Q: How can an antibody grip a largely helical surface where small alanines and a proline lie among histidines, tyrosines and an acidic aspartate? That is the problem posed by this site on a DUF1330 domain-containing protein.

The target sequence is: MTAYAIAVLRPTPPVHPDVLEYIERVQGTFEPYGGRFLSHGKPGEWVEGERLGDLVVVGFPDLAHAHDWYASPAYQEILPLRADHIPGELVFLEGVPADYDASRTAAVMRSA

The starting antibody Fv, numbered sequentially along each chain, is: VH: QVQLQESGPGLVKPSQTLSLTCSFSGFSFDTSTIRMGWIRQPSGKGLEWLAYIGIADEIYYNPSLKSRLTISKDTSKNQVSLKITSVTAADTAVYFCARVYVRAFEYWGQGTLVTVSS VL: DIQMTQSTSSLSASVGDRVTITCRASQRIARNLAWYQQKPGKAVKLLIYYASNLQSGVPSRFSGSGSGTDYTLTISSLQQEDFATYFCQQGYIYLFTFGQGTKLEIK

A: It takes side chains that fit the nonpolar patches while satisfying the polar groups between them. All structures and binding changes here are computational predictions, not measurements.

Q: How is the thermodynamic favourability of binding affected by VH Ala56Phe together with VL Tyr92Phe?

A: It is predicted to go down. VH Phe56 still meets target Pro32 and Tyr33, and VL Phe92 still meets target Tyr70, but VH Ile55 and Glu58 lose hold of target Tyr33, including a hydrogen bond. The new VH ring may crowd its neighbours, though neither substitution is isolated.

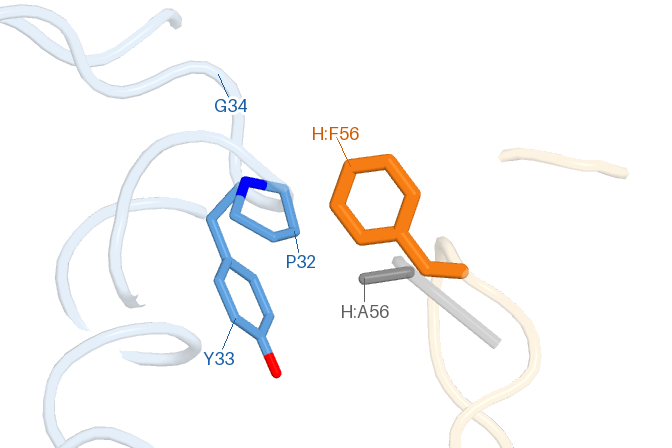
VH Ala56Phe is shown with the old side chain gray, the new one orange, and target Pro32, Tyr33 and Gly34 blue. In every panel, a dashed line is a polar contact in that particular model; the text follows the consensus of the predictions, so the two can differ.

Q: Does the VH Tyr60Asn candidate lose affinity for the target?

A: Yes, a large loss is predicted. The tyrosine rests against target Pro73, whereas the candidate has no reliable bound structure. The ring may be an important support in this sequence. The start remains the working design.

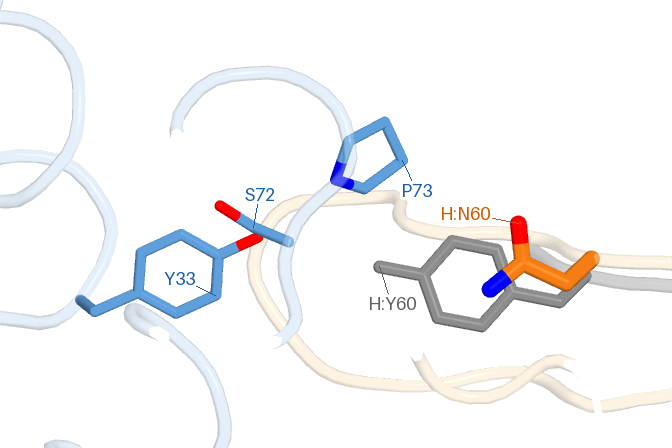
VH Tyr60Asn appears with target Tyr33, Ser72 and Pro73.

Q: Does binding get worse or better with VH Arg35Gly?

A: Much worse, the model predicts. This CDR-H1 arginine forms a salt bridge with target Asp68 and a hydrogen bond to target His65. Glycine has no side chain to supply either, and no convincing complex emerges.

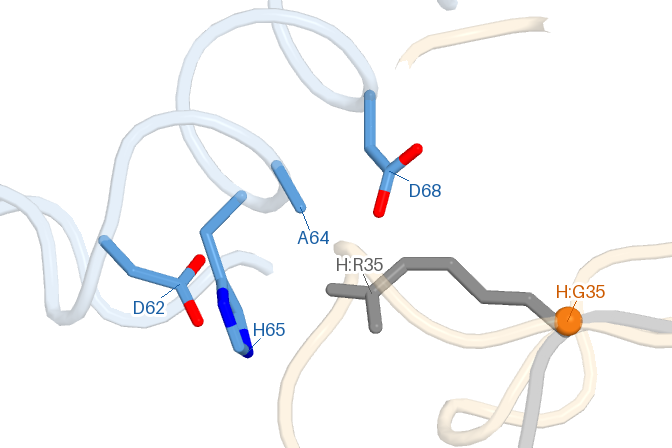
VH Arg35Gly is overlaid on the earlier pose near target His65 and Asp68.

Q: What does VH Val102Leu do to affinity?

A: It raises predicted affinity, and this becomes the working design. Leucine keeps valine's contacts with target Ala64 and His67 and also reaches target Leu63, plausibly burying more nonpolar surface. Elsewhere, VL Tyr94 picks up target Gln76, while VH Arg35 loses its hydrogen bond to target His65.

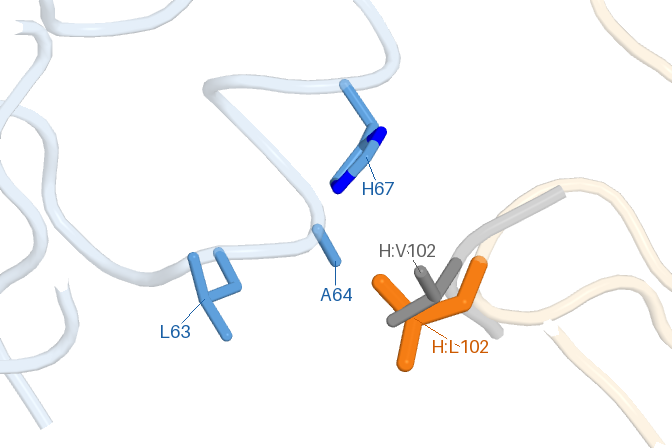
VH Val102Leu is shown beside target Leu63, Ala64 and His67.

Q: How does VL Asn32Leu affect the favourability of binding?

A: It goes up in the model, so the substitution is kept. The CDR-L1 asparagine only grazes target His67, while leucine settles against it, suggesting that this ring suits a nonpolar partner. VL Tyr50 also gains a hydrogen bond to that histidine and contact with target Leu63.

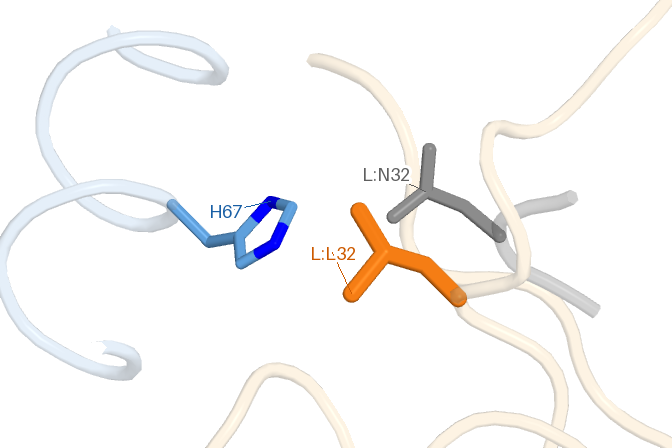
VL Asn32Leu appears next to target His67.

Q: Does VL Leu32Ser cost affinity?

A: Yes, predicted affinity is lost. Serine makes no consistent contact, probably being too short to reach target His67, and VL Tyr50 gives up both of its new interactions. Leucine stays.

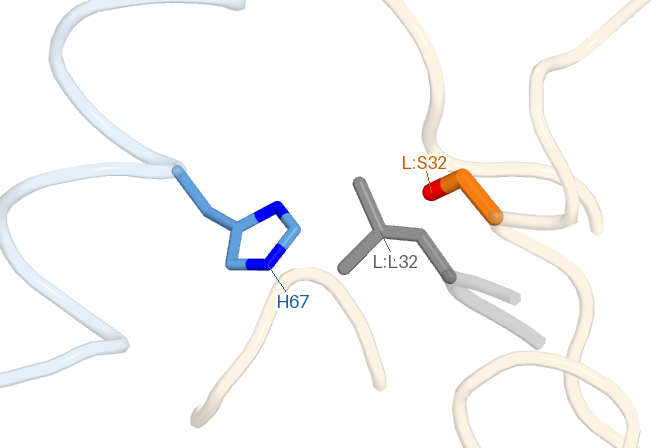
VL Leu32Ser is drawn with target His67.

Q: Is binding worse or better with VL Tyr50Arg?

A: Most likely neither, by the prediction, so tyrosine is retained. Arginine merely brushes target Leu63, giving up tyrosine's packing there and its interactions with target His67, while VH Ile55 regains contact with target Asp68. The contacts do not readily explain why so little changes.

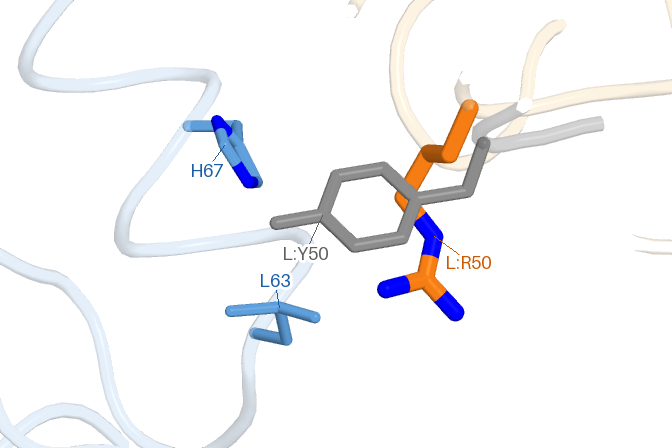
VL Tyr50Arg is shown with target Leu63 and His67.

Q: What does VH Arg103Asn do to affinity?

A: It sharply lowers computed affinity. This CDR-H3 arginine lies against target Ala71 without forming a salt bridge, so its long reach may be part of its value. With the shorter asparagine, the antibody cannot be placed reliably.

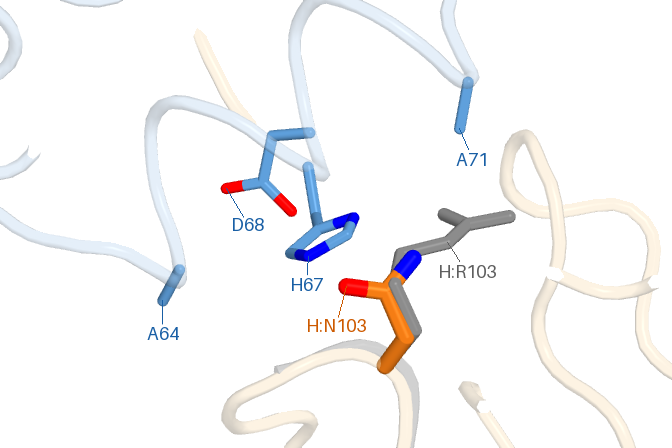
VH Arg103Asn is superimposed on the earlier pose by target His67, Asp68 and Ala71.

Q: How is the favourability of binding affected by VH Tyr101Thr?

A: It drops steeply in the prediction, leaving the binding mode uncertain. Tyrosine covers target Ala64, and a small, branched threonine probably cannot replace a broad ring over that methyl group.

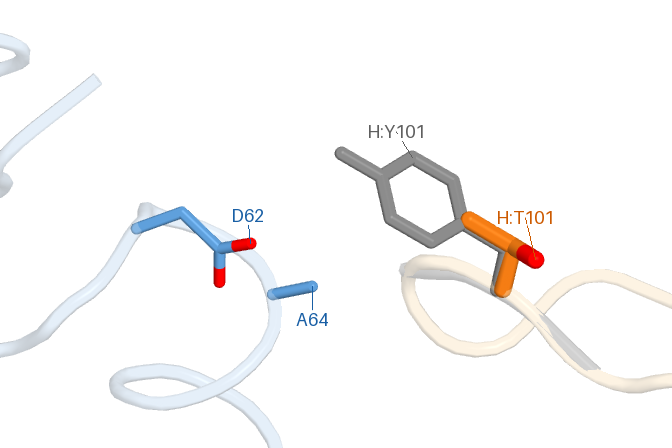
VH Tyr101Thr is laid over the earlier pose with target Asp62 and Ala64.

Q: Does the VH Arg35His candidate lose affinity?

A: Yes, a loss is predicted. Histidine hydrogen-bonds to target Asp68, but the salt bridge disappears, along with some packing elsewhere. A shorter, mostly neutral side chain seems only a partial answer to the carboxylate.

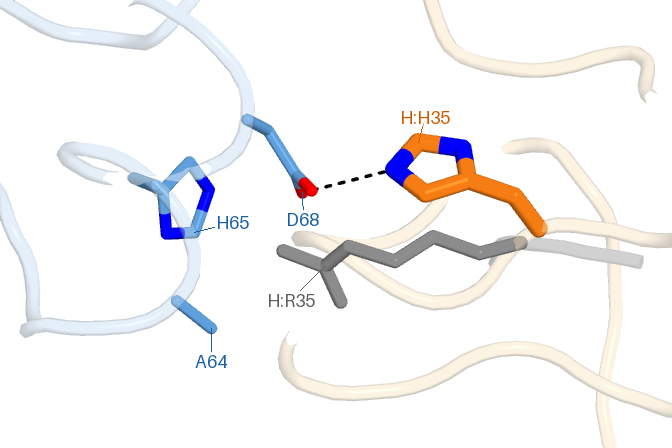
VH Arg35His appears with target Ala64, His65 and Asp68.

Q: Does binding get worse or better with VL Leu32Phe?

A: Far worse, according to the model. Phenylalanine contacts target His67 as leucine does, but VL Tyr50 loses its hydrogen bond there and its contact with target Leu63. Replacing that tyrosine is tolerated, so these losses hardly explain the size of the drop. The rigid ring may simply fit poorly.

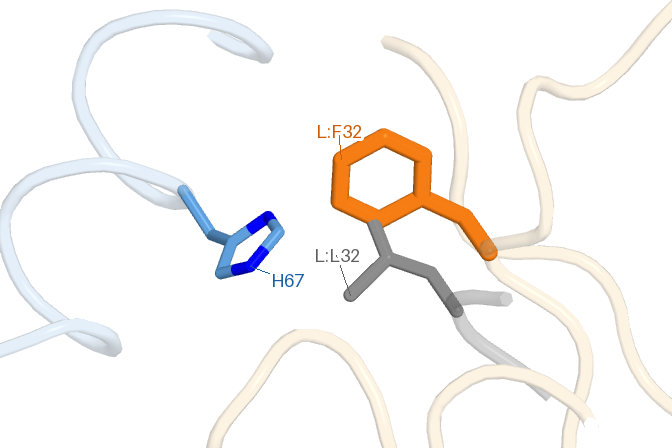
VL Leu32Phe is shown beside target His67.

Q: What does VH Arg35Glu do to affinity?

A: It greatly lowers expected affinity, and no dependable complex is found. Glutamate puts a negative charge where arginine pairs with target Asp68, presumably turning attraction into repulsion.

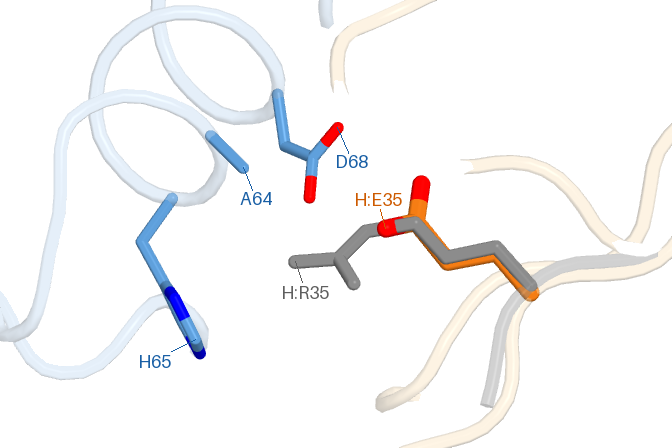
VH Arg35Glu is overlaid on the earlier pose beside target His65 and Asp68.

Q: How does the favourability of binding respond to VH Tyr60Asn combined with VL Tyr92Leu?

A: It is predicted to go up, and both enter the working design. The smaller residues keep the tyrosines' partners, VH Asn60 on target Pro73 and VL Leu92 on target Tyr70. VH Glu58 trades packing against target Tyr33 for target Ser72 and Pro73, while keeping its hydrogen bond.

VH Tyr60Asn alone fares very poorly in the starting sequence, so its effect appears to depend on context. The difference could come from VL Leu92, the two earlier leucines, or both, and neither new substitution can take sole credit.

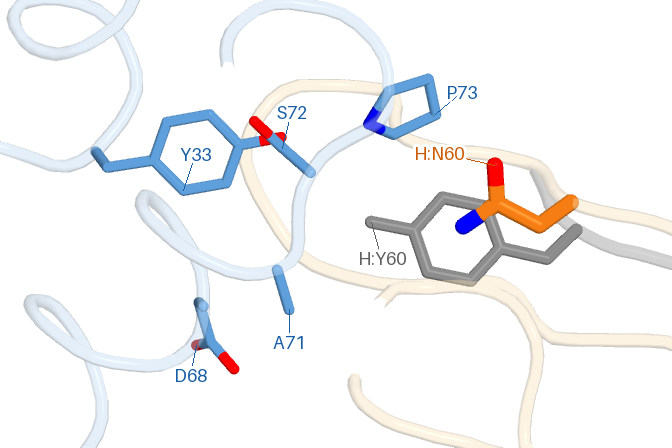
VH Tyr60Asn is drawn among target Tyr33, Ala71, Ser72 and Pro73.

Q: Does the candidate with VH Ala56Ile and VL Ile93Asp lose affinity?

A: Yes, heavily in the model, with no trustworthy bound arrangement. The alanine sits against target Pro32 and Tyr33, and VL Ile93 against target Gln76. Added bulk at the first site, added charge at the second, or both could be responsible.

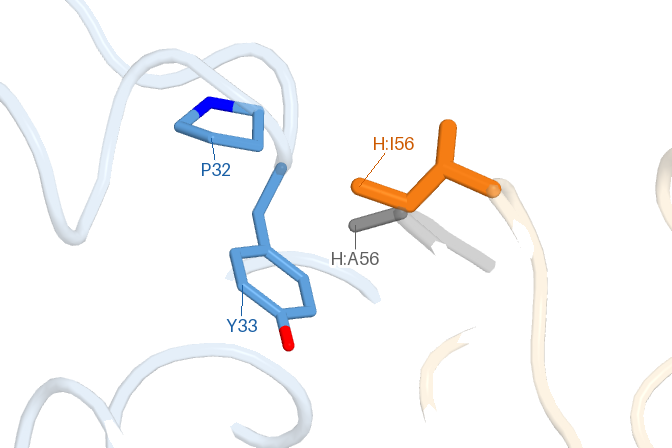
VH Ala56Ile is placed on the earlier pose with target Pro32 and Tyr33.

Q: Is binding worse or better with VL Leu92Asp?

A: Much worse, by the prediction. Leucine leans on target Tyr70, whereas aspartate finds no lasting partner, and VH Arg103 loses target His67. A short, charged group probably prefers water to that aromatic surface.

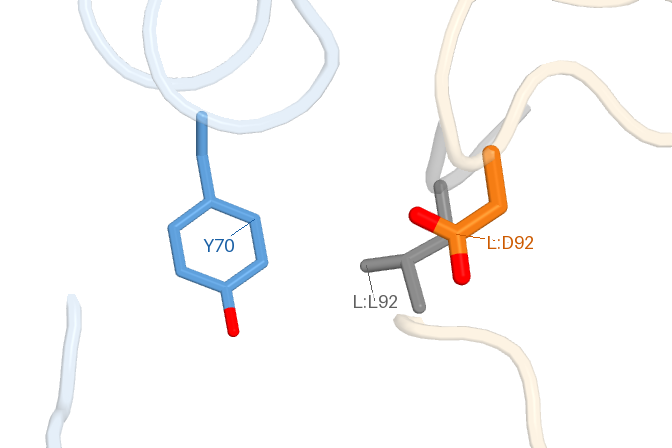
VL Leu92Asp appears beside target Tyr70.

Q: What does VH Leu102Tyr do to affinity?

A: It lowers modelled affinity severely. Leucine nestles against target Leu63 and Ala64, while the tyrosine candidate has no well-defined placement. The space seems to reward a step up from valine without accommodating a large ring with a polar tip.

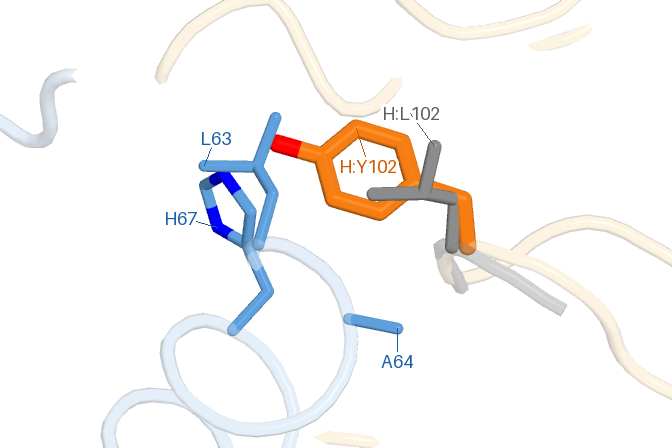
VH Leu102Tyr is superimposed on the earlier pose near target Leu63, Ala64 and His67.

Q: How is the favourability of binding affected by VH Glu58Tyr plus VL Gly91Met?

A: It is computed to fall a long way, and the complex becomes uncertain. The glutamate hydrogen-bonds to target Tyr33 and lies along target Ser72 and Pro73, while the glycine just skims target Ala71. Disrupting the former contacts or crowding the latter could each hurt, but the effects cannot be separated.

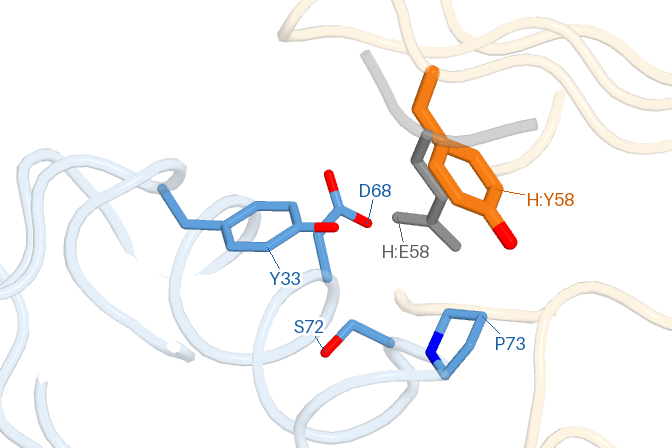
VH Glu58Tyr is shown with target Tyr33, Ser72 and Pro73.

Q: Does VH Arg103Ile cost affinity?

A: Yes, a large loss is expected. Isoleucine keeps arginine's contact with target Ala71 but misses target His67. VL Leu32 also loses that histidine, and VH Asn60 loses target Pro73. Nonpolar character apparently cannot replace arginine's reach or charge.

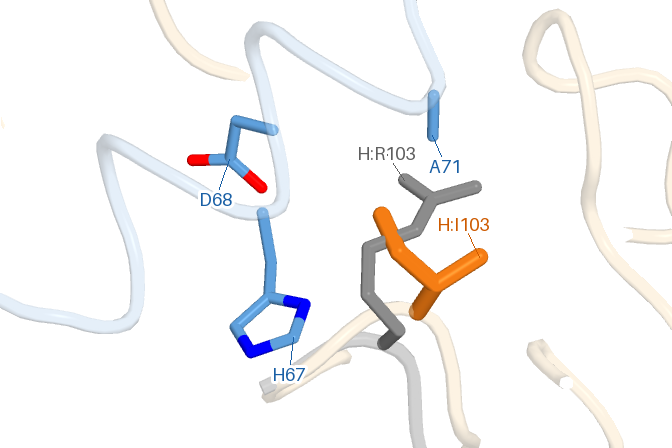
VH Arg103Ile appears with target His67, Asp68 and Ala71.

Q: Which design comes out best overall?

A: The one carrying VH Tyr60Asn and Val102Leu with VL Asn32Leu and Tyr92Leu. It is predicted to bind far better than the start, and its interface is modelled with confidence.

Its sequence is: VH: QVQLQESGPGLVKPSQTLSLTCSFSGFSFDTSTIRMGWIRQPSGKGLEWLAYIGIADEINYNPSLKSRLTISKDTSKNQVSLKITSVTAADTAVYFCARVYLRAFEYWGQGTLVTVSS VL: DIQMTQSTSSLSASVGDRVTITCRASQRIARLLAWYQQKPGKAVKLLIYYASNLQSGVPSRFSGSGSGTDYTLTISSLQQEDFATYFCQQGLIYLFTFGQGTKLEIK

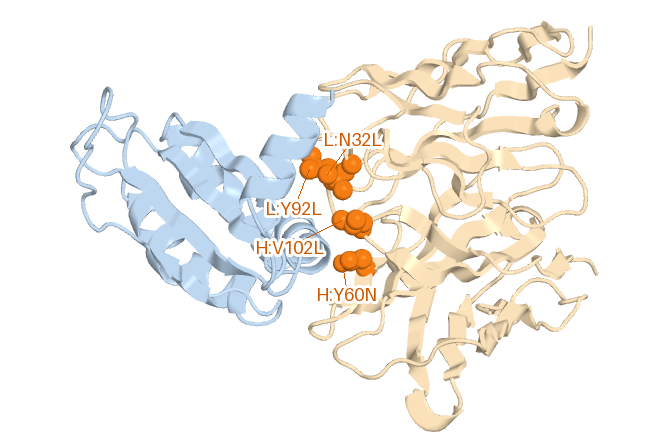
The whole final complex shows the target pale blue, the binder pale orange, and side chains that differ from the start as orange spheres.

Q: What does this target want from a binder?

A: The predictions favour a charged anchor supported by well-sized packing groups. The anchor is VH Arg35, paired with target Asp68. In CDR-H3, they prefer the ring of VH Tyr101 over target Ala64, VH Leu102 reaching target Leu63, and the long VH Arg103 across target His67 and Ala71. Leucines at VL 32 and 92 suit target His67 and Tyr70, respectively.

The favoured design also keeps a small VH Ala56 by target Pro32, a hydrogen bond from VH Glu58 to target Tyr33, and a backbone hydrogen bond from VL Tyr94 to target Ala71, though none is tested alone. VH Asn60, against target Pro73, is supported only alongside the other retained substitutions.

The predictions argue against removing or reversing the charge at VH 35, shortening VH 101 or 103, and placing aspartate at VL 92. They also disfavour serine or phenylalanine at VL 32 and tyrosine at VH 102, two positions where a medium-sized aliphatic side chain does best.